# Minibinder variants against a mycobacterial glutamine amidotransferase

The target is a glutamine amidotransferase class-I family protein from Mycobacterium.

Target sequence: MPTLGTCGGYQHIVLEFARNVLGFKDAEHAEYDPYGSVLFISLLTCSLAGRTMPVNPQPGSLAAQCYGKRRIYENYYCNFGLNETYRPALEAAGLRVTGVDDHEEARVLELADHPYYIATLFVPQSRSIVEEPHPLVTQLLSAAARKRAAQHGQRRAGLRRAIPQ

Starting binder: MSAYRKRRRERDEKFEKAFKEAEKLVRKAENLTVDEIIDIFIDKFSGFFSEEQKKMMKSVLRRFFKEEGNVYEPEVIYAFLRSFAFPYQ

Folding the sequences together gives this model.
Amino acid sequence: MPTLGTCGGYQHIVLEFARNVLGFKDAEHAEYDPYGSVLFISLLTCSLAGRTMPVNPQPGSLAAQCYGKRRIYENYYCNFGLNETYRPALEAAGLRVTGVDDHEEARVLELADHPYYIATLFVPQSRSIVEEPHPLVTQLLSAAARKRAAQHGQRRAGLRRAIPQ
Amino acid sequence: MSAYRKRRRERDEKFEKAFKEAEKLVRKAENLTVDEIIDIFIDKFSGFFSEEQKKMMKSVLRRFFKEEGNVYEPEVIYAFLRSFAFPYQ
């Protein structure tokens, strides 16, 4: 299923991957269990909440394709992110860092070999102007529509057009 | 179960219940436009989103479906709502 996880959703994706793919059943979030032994989500080096900060998508990534830019600015609402100690383990198993800040800290994750599976620590929805959806959101919706069409072997199957505008 | 996981499970259960209830309303009705279907789904999630968020979300979905030929696709709505529904974004 096409997936976009943002802020708390990013944190959830990391924790579920750690538990269910990497086998760290005790993987925890430092805000909720600060004494946990395996903290995949930990306090960021700098507070990001309430700030707009640069992000550098990796060339060739899905994020880079969606944005069409090498450097973007996005809004943050949380101060917890990927514990960089676990970055190599995540990447080896196919959850890759495809966007970083100016200090090379993870900000965007993508699941390898998936049509659309993106996690962002920032919140792209907050930069959506009411009349102009964010490119990550637009591509999410397009990917979900393509998955449906592929399952039925038809684009916009006519059998599903029971309700005209 | 950790405090994080328990809270996440409860929110996920509320999300899935709200989505199923909206799908049921849509199936029971006849002659709904895609815009009316979007309203049913978004308004069922009142406990998840502010009024400002709901306006933005309706606008985004309406634009997308209009550009795609106004074909109801519940999987598109699900992916969209899911992306917004993680706790305390």

All structures and outcomes here are computed predictions, not experimental measurements.

## 1. Tyr4→Phe, Glu68→Ser and Asn70→Arg

Binder Tyr4, in helix 1, rests against target Leu15, His29 and Tyr32. Glu68 in helix 3 has no lasting contact, and loop residue Asn70 touches target Gln165. The predicted affinity shows a large decline from the starting design, which remains the template.

Phe4 keeps the old partners and adds target His12, Ser68 stays free, and Arg70 meets target Ala145. The binder shifts, and its Tyr78 leaves target Met1. The shift may explain the loss, but it cannot be traced to one edit.

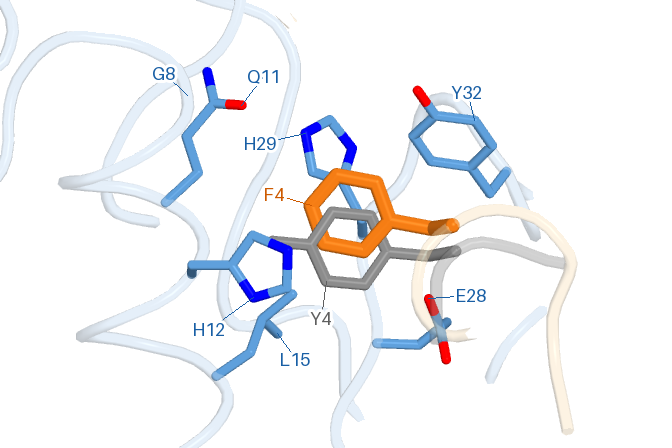
Tyr4→Phe near target His12, Leu15, His29 and Tyr32, with the old side chain gray, the new one orange and target residues blue. In every panel, a dashed line is a polar contact in that particular model; the text follows the consensus of the predictions, so the two can differ.

## 2. Arg5→Trp

In helix 1, binder Arg5 lies against target Arg19, bringing like charges together. The variant is predicted to come out ahead and becomes the template.

Trp5 spreads across target His12, Leu15 and Arg19. Binder Tyr4 gains a hydrogen bond to target His12, while binder Arg8 loses its own. Removing the repulsion probably helps, and the broad ring may add useful packing.

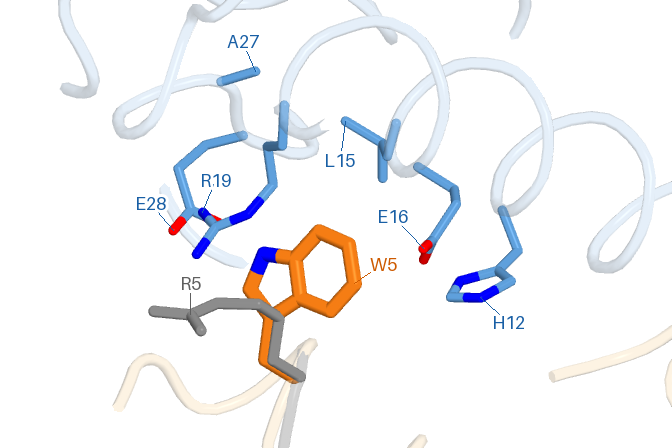
Arg5→Trp beside target His12, Leu15, Glu16 and Arg19.

## 3. Arg8→Tyr, Val71→Arg and Glu73→Ala

Binder Arg8 in helix 1 leans on target His12. In the loop before helix 4, Val71 grazes target Arg161 and Glu73 forms a salt bridge with target Arg148. These edits are expected to leave the binder better able to bind, and all three enter the template.

Tyr8 still meets target His12, Arg71 has no stable partner, and Ala73 only brushes target Arg148. Binder Pro87 also loses a backbone hydrogen bond to target Gly8. An aromatic ring may suit the histidine, but the contacts do not explain the gain or single out an edit.

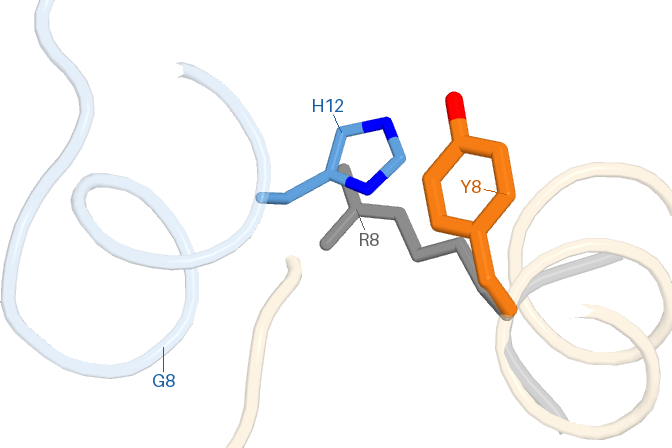
Arg8→Tyr beside target Gly8 and His12.

## 4. Tyr72→Asn

Binder loop residue Tyr72 only skims target Arg148. The modelled affinity shows no real departure from the template, so the edit is not kept.

Asn72 sits against target Ala145 and hydrogen-bonds to the backbone of target Ala145 and Lys147. Binder Glu75, however, loses its packing and salt bridge with target Arg148. The gains and losses may cancel.

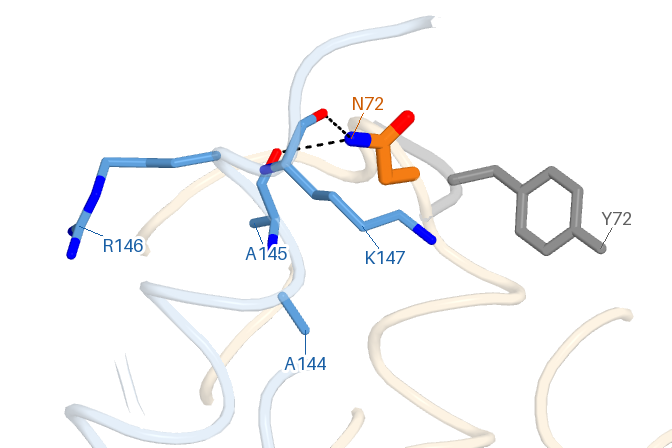
Tyr72→Asn near target Ala145 and Lys147, with the old binder laid onto the new pose.

## 5. Ala3→Glu, Trp5→Gln and Phe80→Tyr

In binder helix 1, Ala3 brushes target Tyr32 and Trp5 covers target His12, Leu15 and Arg19. Phe80 in helix 4 rests on target Val137 and Leu141. The variant is predicted to come out level with the template, which stays unchanged.

Glu3 finds no partner, Gln5 touches only target Arg19, and Tyr80 keeps both hydrophobic contacts. Binder Tyr72 and Pro74 pick up contacts with target Arg148. Since glutamine is also neutral, avoiding positive charge at position 5 may matter more than having a ring, though the other edits could mask a cost.

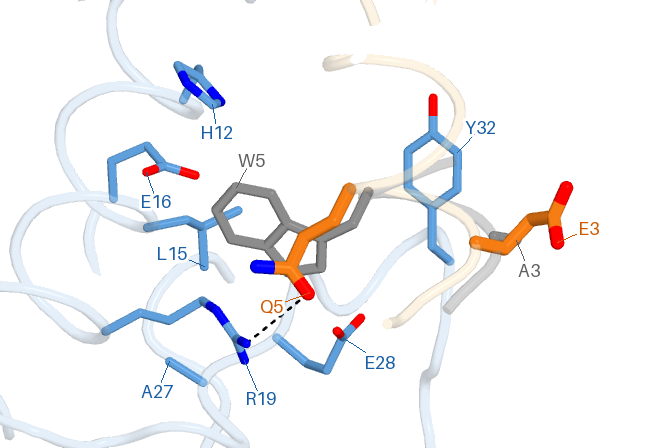
Trp5→Gln and Ala3→Glu near target His12, Leu15, Arg19 and Tyr32.

## 6. Tyr8→Ser, Glu75→Asp and Ser83→Ile

Binder Tyr8 lies on target His12. In helix 4, Glu75 packs and forms a salt bridge with target Arg148, while Ser83 touches target Leu4 and hydrogen-bonds through its backbone to target Gln125. These edits are expected to leave the binder far less able to bind, and they are dropped.

Ser8 loses contact, and Asp75 retains only the salt bridge. Ile83 keeps the backbone bond but trades target Leu4 for Val137 and Leu140. The binder moves, breaking hydrogen bonds from its Ser2 and Tyr4 to target Glu28 and His12, respectively. A loosened helix 1 is a plausible cause, whichever edit triggers it.

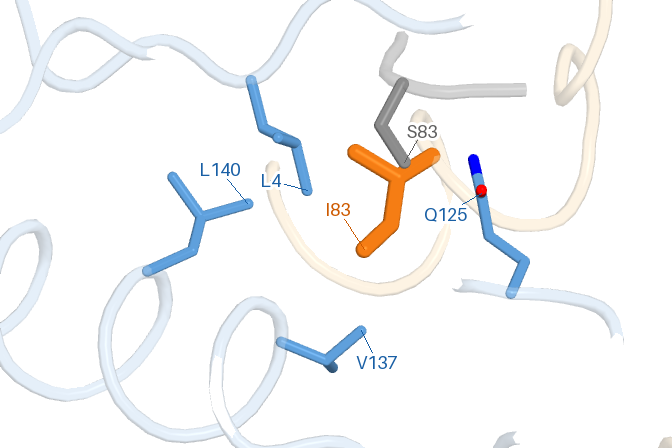
Ser83→Ile among target Leu4, Gln125, Val137 and Leu140.

## 7. Tyr4→Met

Binder Tyr4 hydrogen-bonds to target His12 and nestles against target Leu15, His29 and Tyr32. Predicted affinity is essentially unchanged, and the template keeps tyrosine.

Met4 holds the same packing partners and adds target Glu28. Its hydrogen bond is gone, as is the one from binder Arg7 to target Tyr32, but binder Tyr8 now reaches target Leu15. A flexible hydrophobic side chain appears sufficient here.

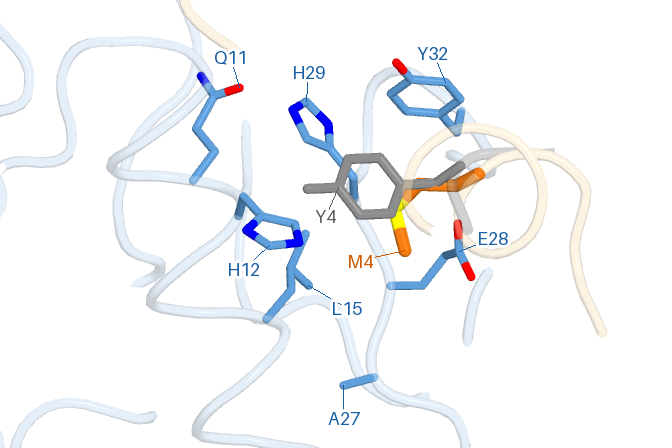
Tyr4→Met among target Leu15, Glu28, His29 and Tyr32.

## 8. Tyr8→Phe

The ring of binder Tyr8 sits against target His12. The variant is computed to come out even with the template and is not adopted.

Phe8 makes the same contact, suggesting that the ring does the work and the hydroxyl adds little.

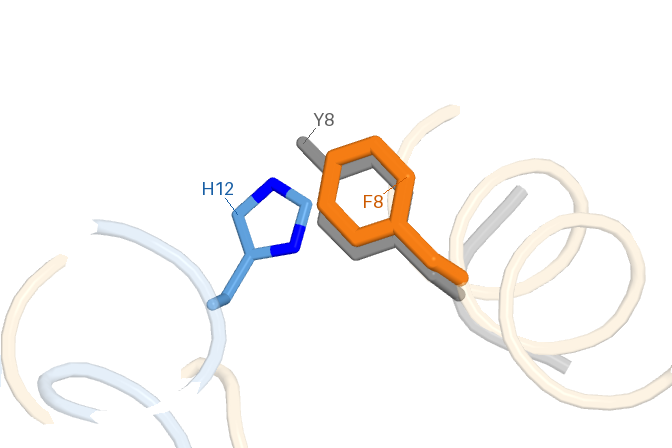
Tyr8→Phe beside target His12.

## 9. Ser2→Phe, Arg63→Asp and Phe80→Met

Near the binder's N-terminus, Ser2 hydrogen-bonds to target Glu28. Arg63 in helix 3 lies on target Pro133, and Phe80 spans target Val137 and Leu141. The edits are expected to leave the binder less able to bind, so the template stands.

Phe2 has no lasting contact, Asp63 merely grazes target Val130, and Met80 holds only target Leu141. Each edit gives up an interaction, and new contacts elsewhere, including binder Met1 with target Glu28, apparently fail to compensate.

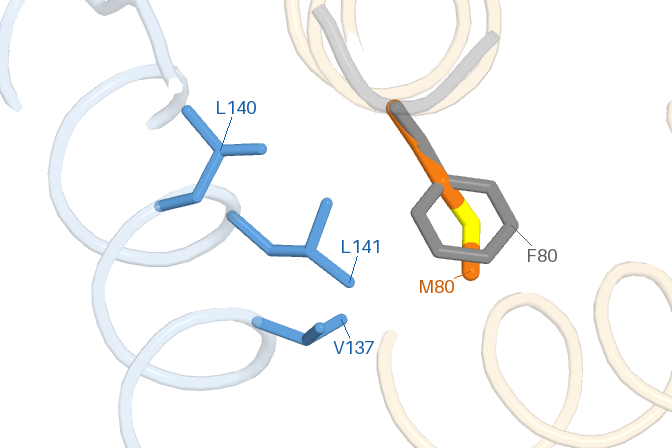
Phe80→Met near target Val137, Leu140 and Leu141.

## 10. Phe64→Trp

Binder Phe64 in helix 3 presses against target Leu141 and Ser142. The modelled affinity stays about where it was, and the template retains phenylalanine.

Trp64 keeps target Leu141 and exchanges Ser142 for Ala145. This face of the target helix seems to have room for a larger ring without rewarding it.

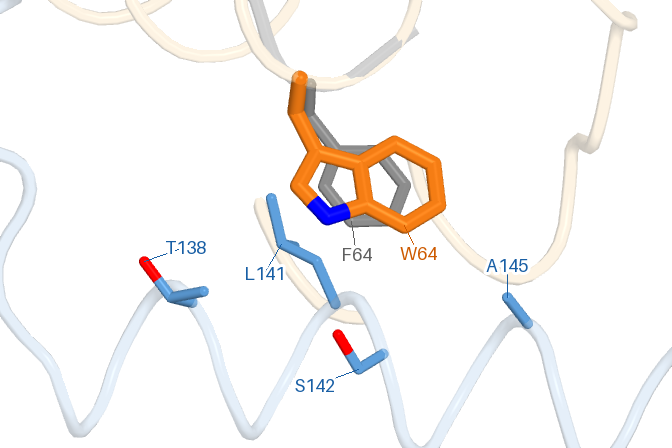
Phe64→Trp near target Leu141, Ser142 and Ala145.

## 11. Val60→Ala

Binder Val60 in helix 3 makes only light contact with target Ser128, Val137 and Leu141. The variant is predicted to fall behind the template and is set aside.

Ala60 no longer reaches the target reliably. Valine probably fills space at the edge of this hydrophobic patch, or supports the binder side chains that cover it.

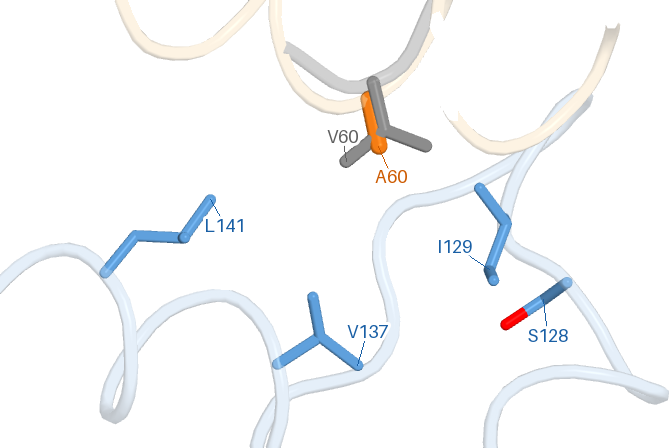
Val60→Ala near target Ser128, Val137 and Leu141.

## 12. Val60→His, Val76→Leu and Phe84→Ser

Binder Val60 skims target Ser128, Val137 and Leu141. In helix 4, Val76 fits against target Leu141, Ala144 and Ala145, and Phe84 rests on target Gln125. These edits are expected to weaken binding, and none is kept.

His60 hydrogen-bonds to target Ser128 and lies against it and Ile129. Leu76 loses target Leu141, while Ser84 replaces ring packing with a hydrogen bond to target Gln125. The added polar contacts may not repay the lost nonpolar ones, although the edits' shares are unknown.

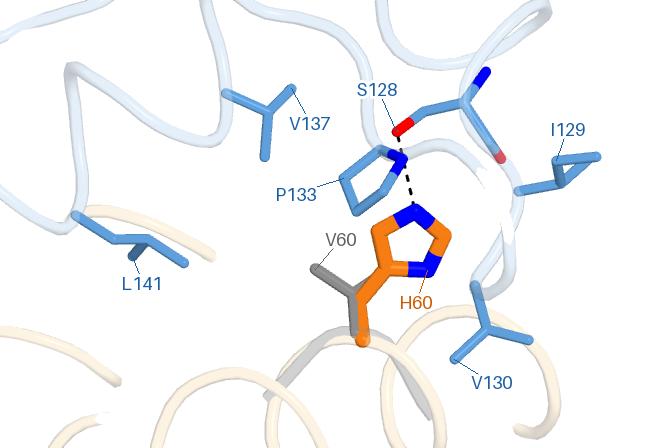
Val60→His near target Ser128, Ile129, Val137 and Leu141.

## 13. Phe84→Tyr

Binder Phe84 lies against target Gln125. Computed affinity shows no clear departure from the template, which carries on unchanged.

Tyr84 packs in the same way and makes no new hydrogen bond. Either ring seems to suit the glutamine.

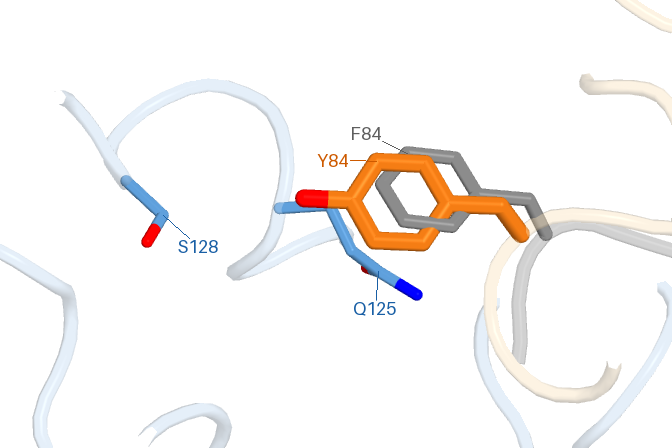
Phe84→Tyr beside target Gln125 and Ser128.

## 14. Phe64→Gln

Binder Phe64 covers target Leu141 and Ser142. The variant is predicted to come out behind the template and is not carried forward.

Gln64 touches only target Leu141, though binder Met56 gains contact with target Ser128. A slimmer, polar side chain probably shields the leucine less well than phenylalanine or tryptophan.

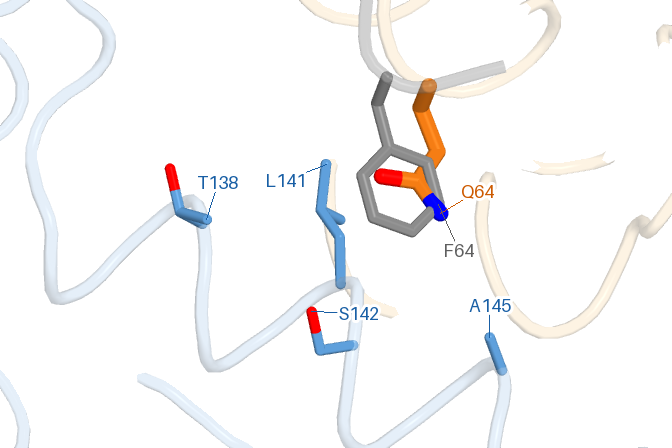
Phe64→Gln near target Leu141, Ser142 and Ala145.

## 15. Ala3→Lys, Ser59→Leu and Phe64→Leu

Binder Ala3 grazes target Tyr32. In helix 3, Ser59 brushes target Val130 and Phe64 meets target Leu141 and Ser142. The edits are expected to leave the binder much less able to bind, and the template is retained.

Lys3 remains marginal, Leu59 settles onto target Val130, and Leu64 keeps only target Leu141. Losing the ring at position 64 may contribute, as with glutamine, but the contacts do not account for so large a drop.

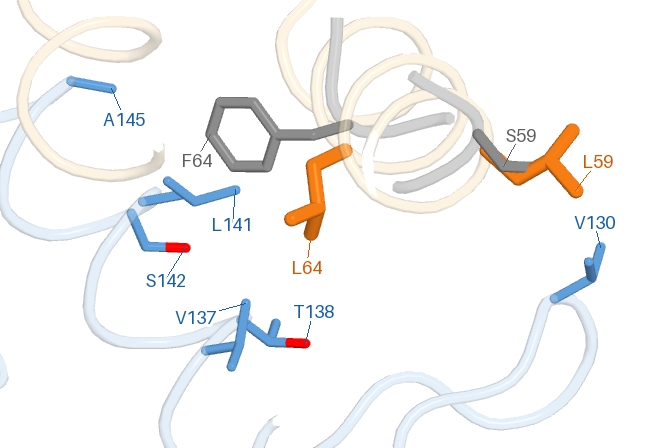
Phe64→Leu and Ser59→Leu near target Val130, Leu141 and Ser142.

## 16. Tyr4→Leu

Binder Tyr4 contacts target Leu15, His29 and Tyr32 and hydrogen-bonds to target His12. Predicted affinity holds roughly steady, so tyrosine stays in the template.

Leu4 reaches only target His29 and Tyr32. As with methionine, binder Tyr8 takes up contact with target Leu15, and binder Trp5 trades target His12 for Glu16. These neighbors may compensate. The tolerance also suggests that losing the hydroxyl does not by itself explain variant 1.

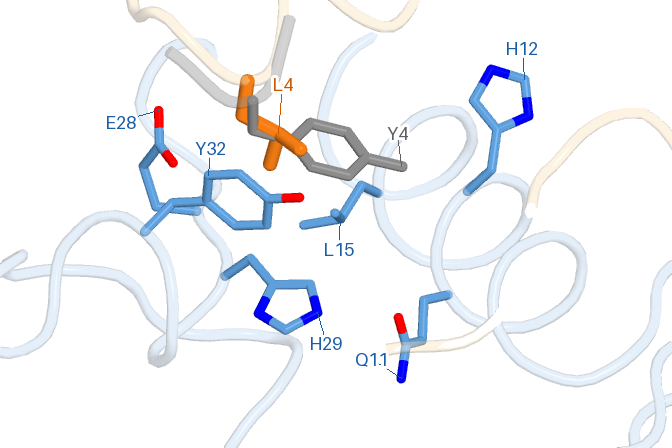
Tyr4→Leu near target Leu15, His29 and Tyr32.

## 17. Ala3→Val

Binder Ala3 is only just in reach of target Tyr32. The variant is predicted to come out on a par with the template and is not taken up.

Val3 sits more fully against target Tyr32, but binder Arg7 loses its hydrogen bond to that residue. One interaction may simply replace the other.

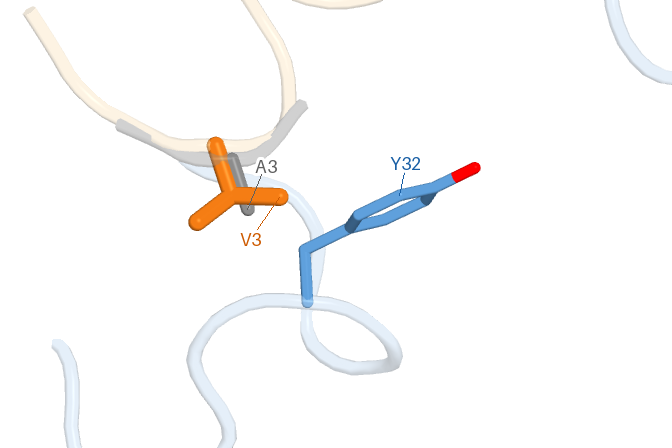
Ala3→Val beside target Tyr32.

## 18. Arg63→Lys, Phe64→Ile and Tyr88→Trp

Binder Arg63 rests on target Pro133, and Phe64 on target Leu141 and Ser142. In the C-terminal loop, Tyr88 fits against target Cys7, Tyr77 and Val123. These edits are expected to weaken binding greatly, and they are discarded.

Lys63 only skims target Pro133, Ile64 keeps just target Leu141, and Trp88 retains no more than a glancing contact with target Cys7. Reduced packing at all three sites probably outweighs new contacts with target Arg148, including a salt bridge from binder Glu68.

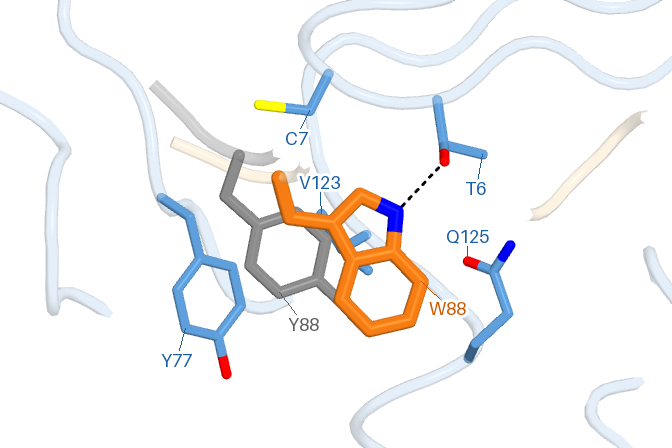
Tyr88→Trp near target Cys7, Tyr77 and Val123.

## The best design and what the target favors

Variant 3 is the best design overall, carrying Arg5→Trp, Arg8→Tyr, Val71→Arg and Glu73→Ala. It is predicted to bind better than the starting design, with a confidently modelled interface.

Final binder: MSAYWKRYRERDEKFEKAFKEAEKLVRKAENLTVDEIIDIFIDKFSGFFSEEQKKMMKSVLRRFFKEEGNRYAPEVIYAFLRSFAFPYQ

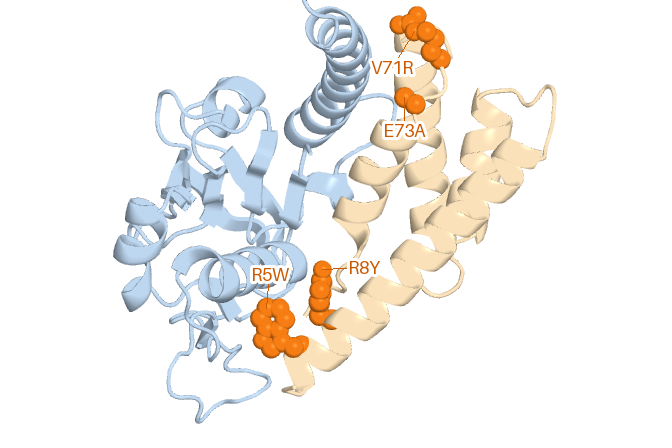
The final complex, with the target pale blue, the binder pale orange and side chains that differ from the start as orange spheres.

Along binder helix 1, the predictions favor a neutral residue at position 5, facing target Arg19, and an aromatic ring at position 8, against target His12. Position 4 accepts tyrosine, methionine or leucine beside target His29 and Tyr32.

At the target helix bearing Val137 and Leu141, they favor hydrophobic cover: phenylalanine or tryptophan at binder position 64, valine at 60 and, on evidence from combined edits, valine at 76 and an aromatic ring at 80. Either phenylalanine or tyrosine at binder position 84 suits target Gln125. Binder Ser2, Arg63, Glu75, Ser83 and Tyr88 also hold the interface and seem worth keeping, although they change only in combinations.

The predictions argue against positive charge at binder position 5, trimming Val60 to alanine, removing the ring at 64, and trading nonpolar packing for extra hydrogen bonds.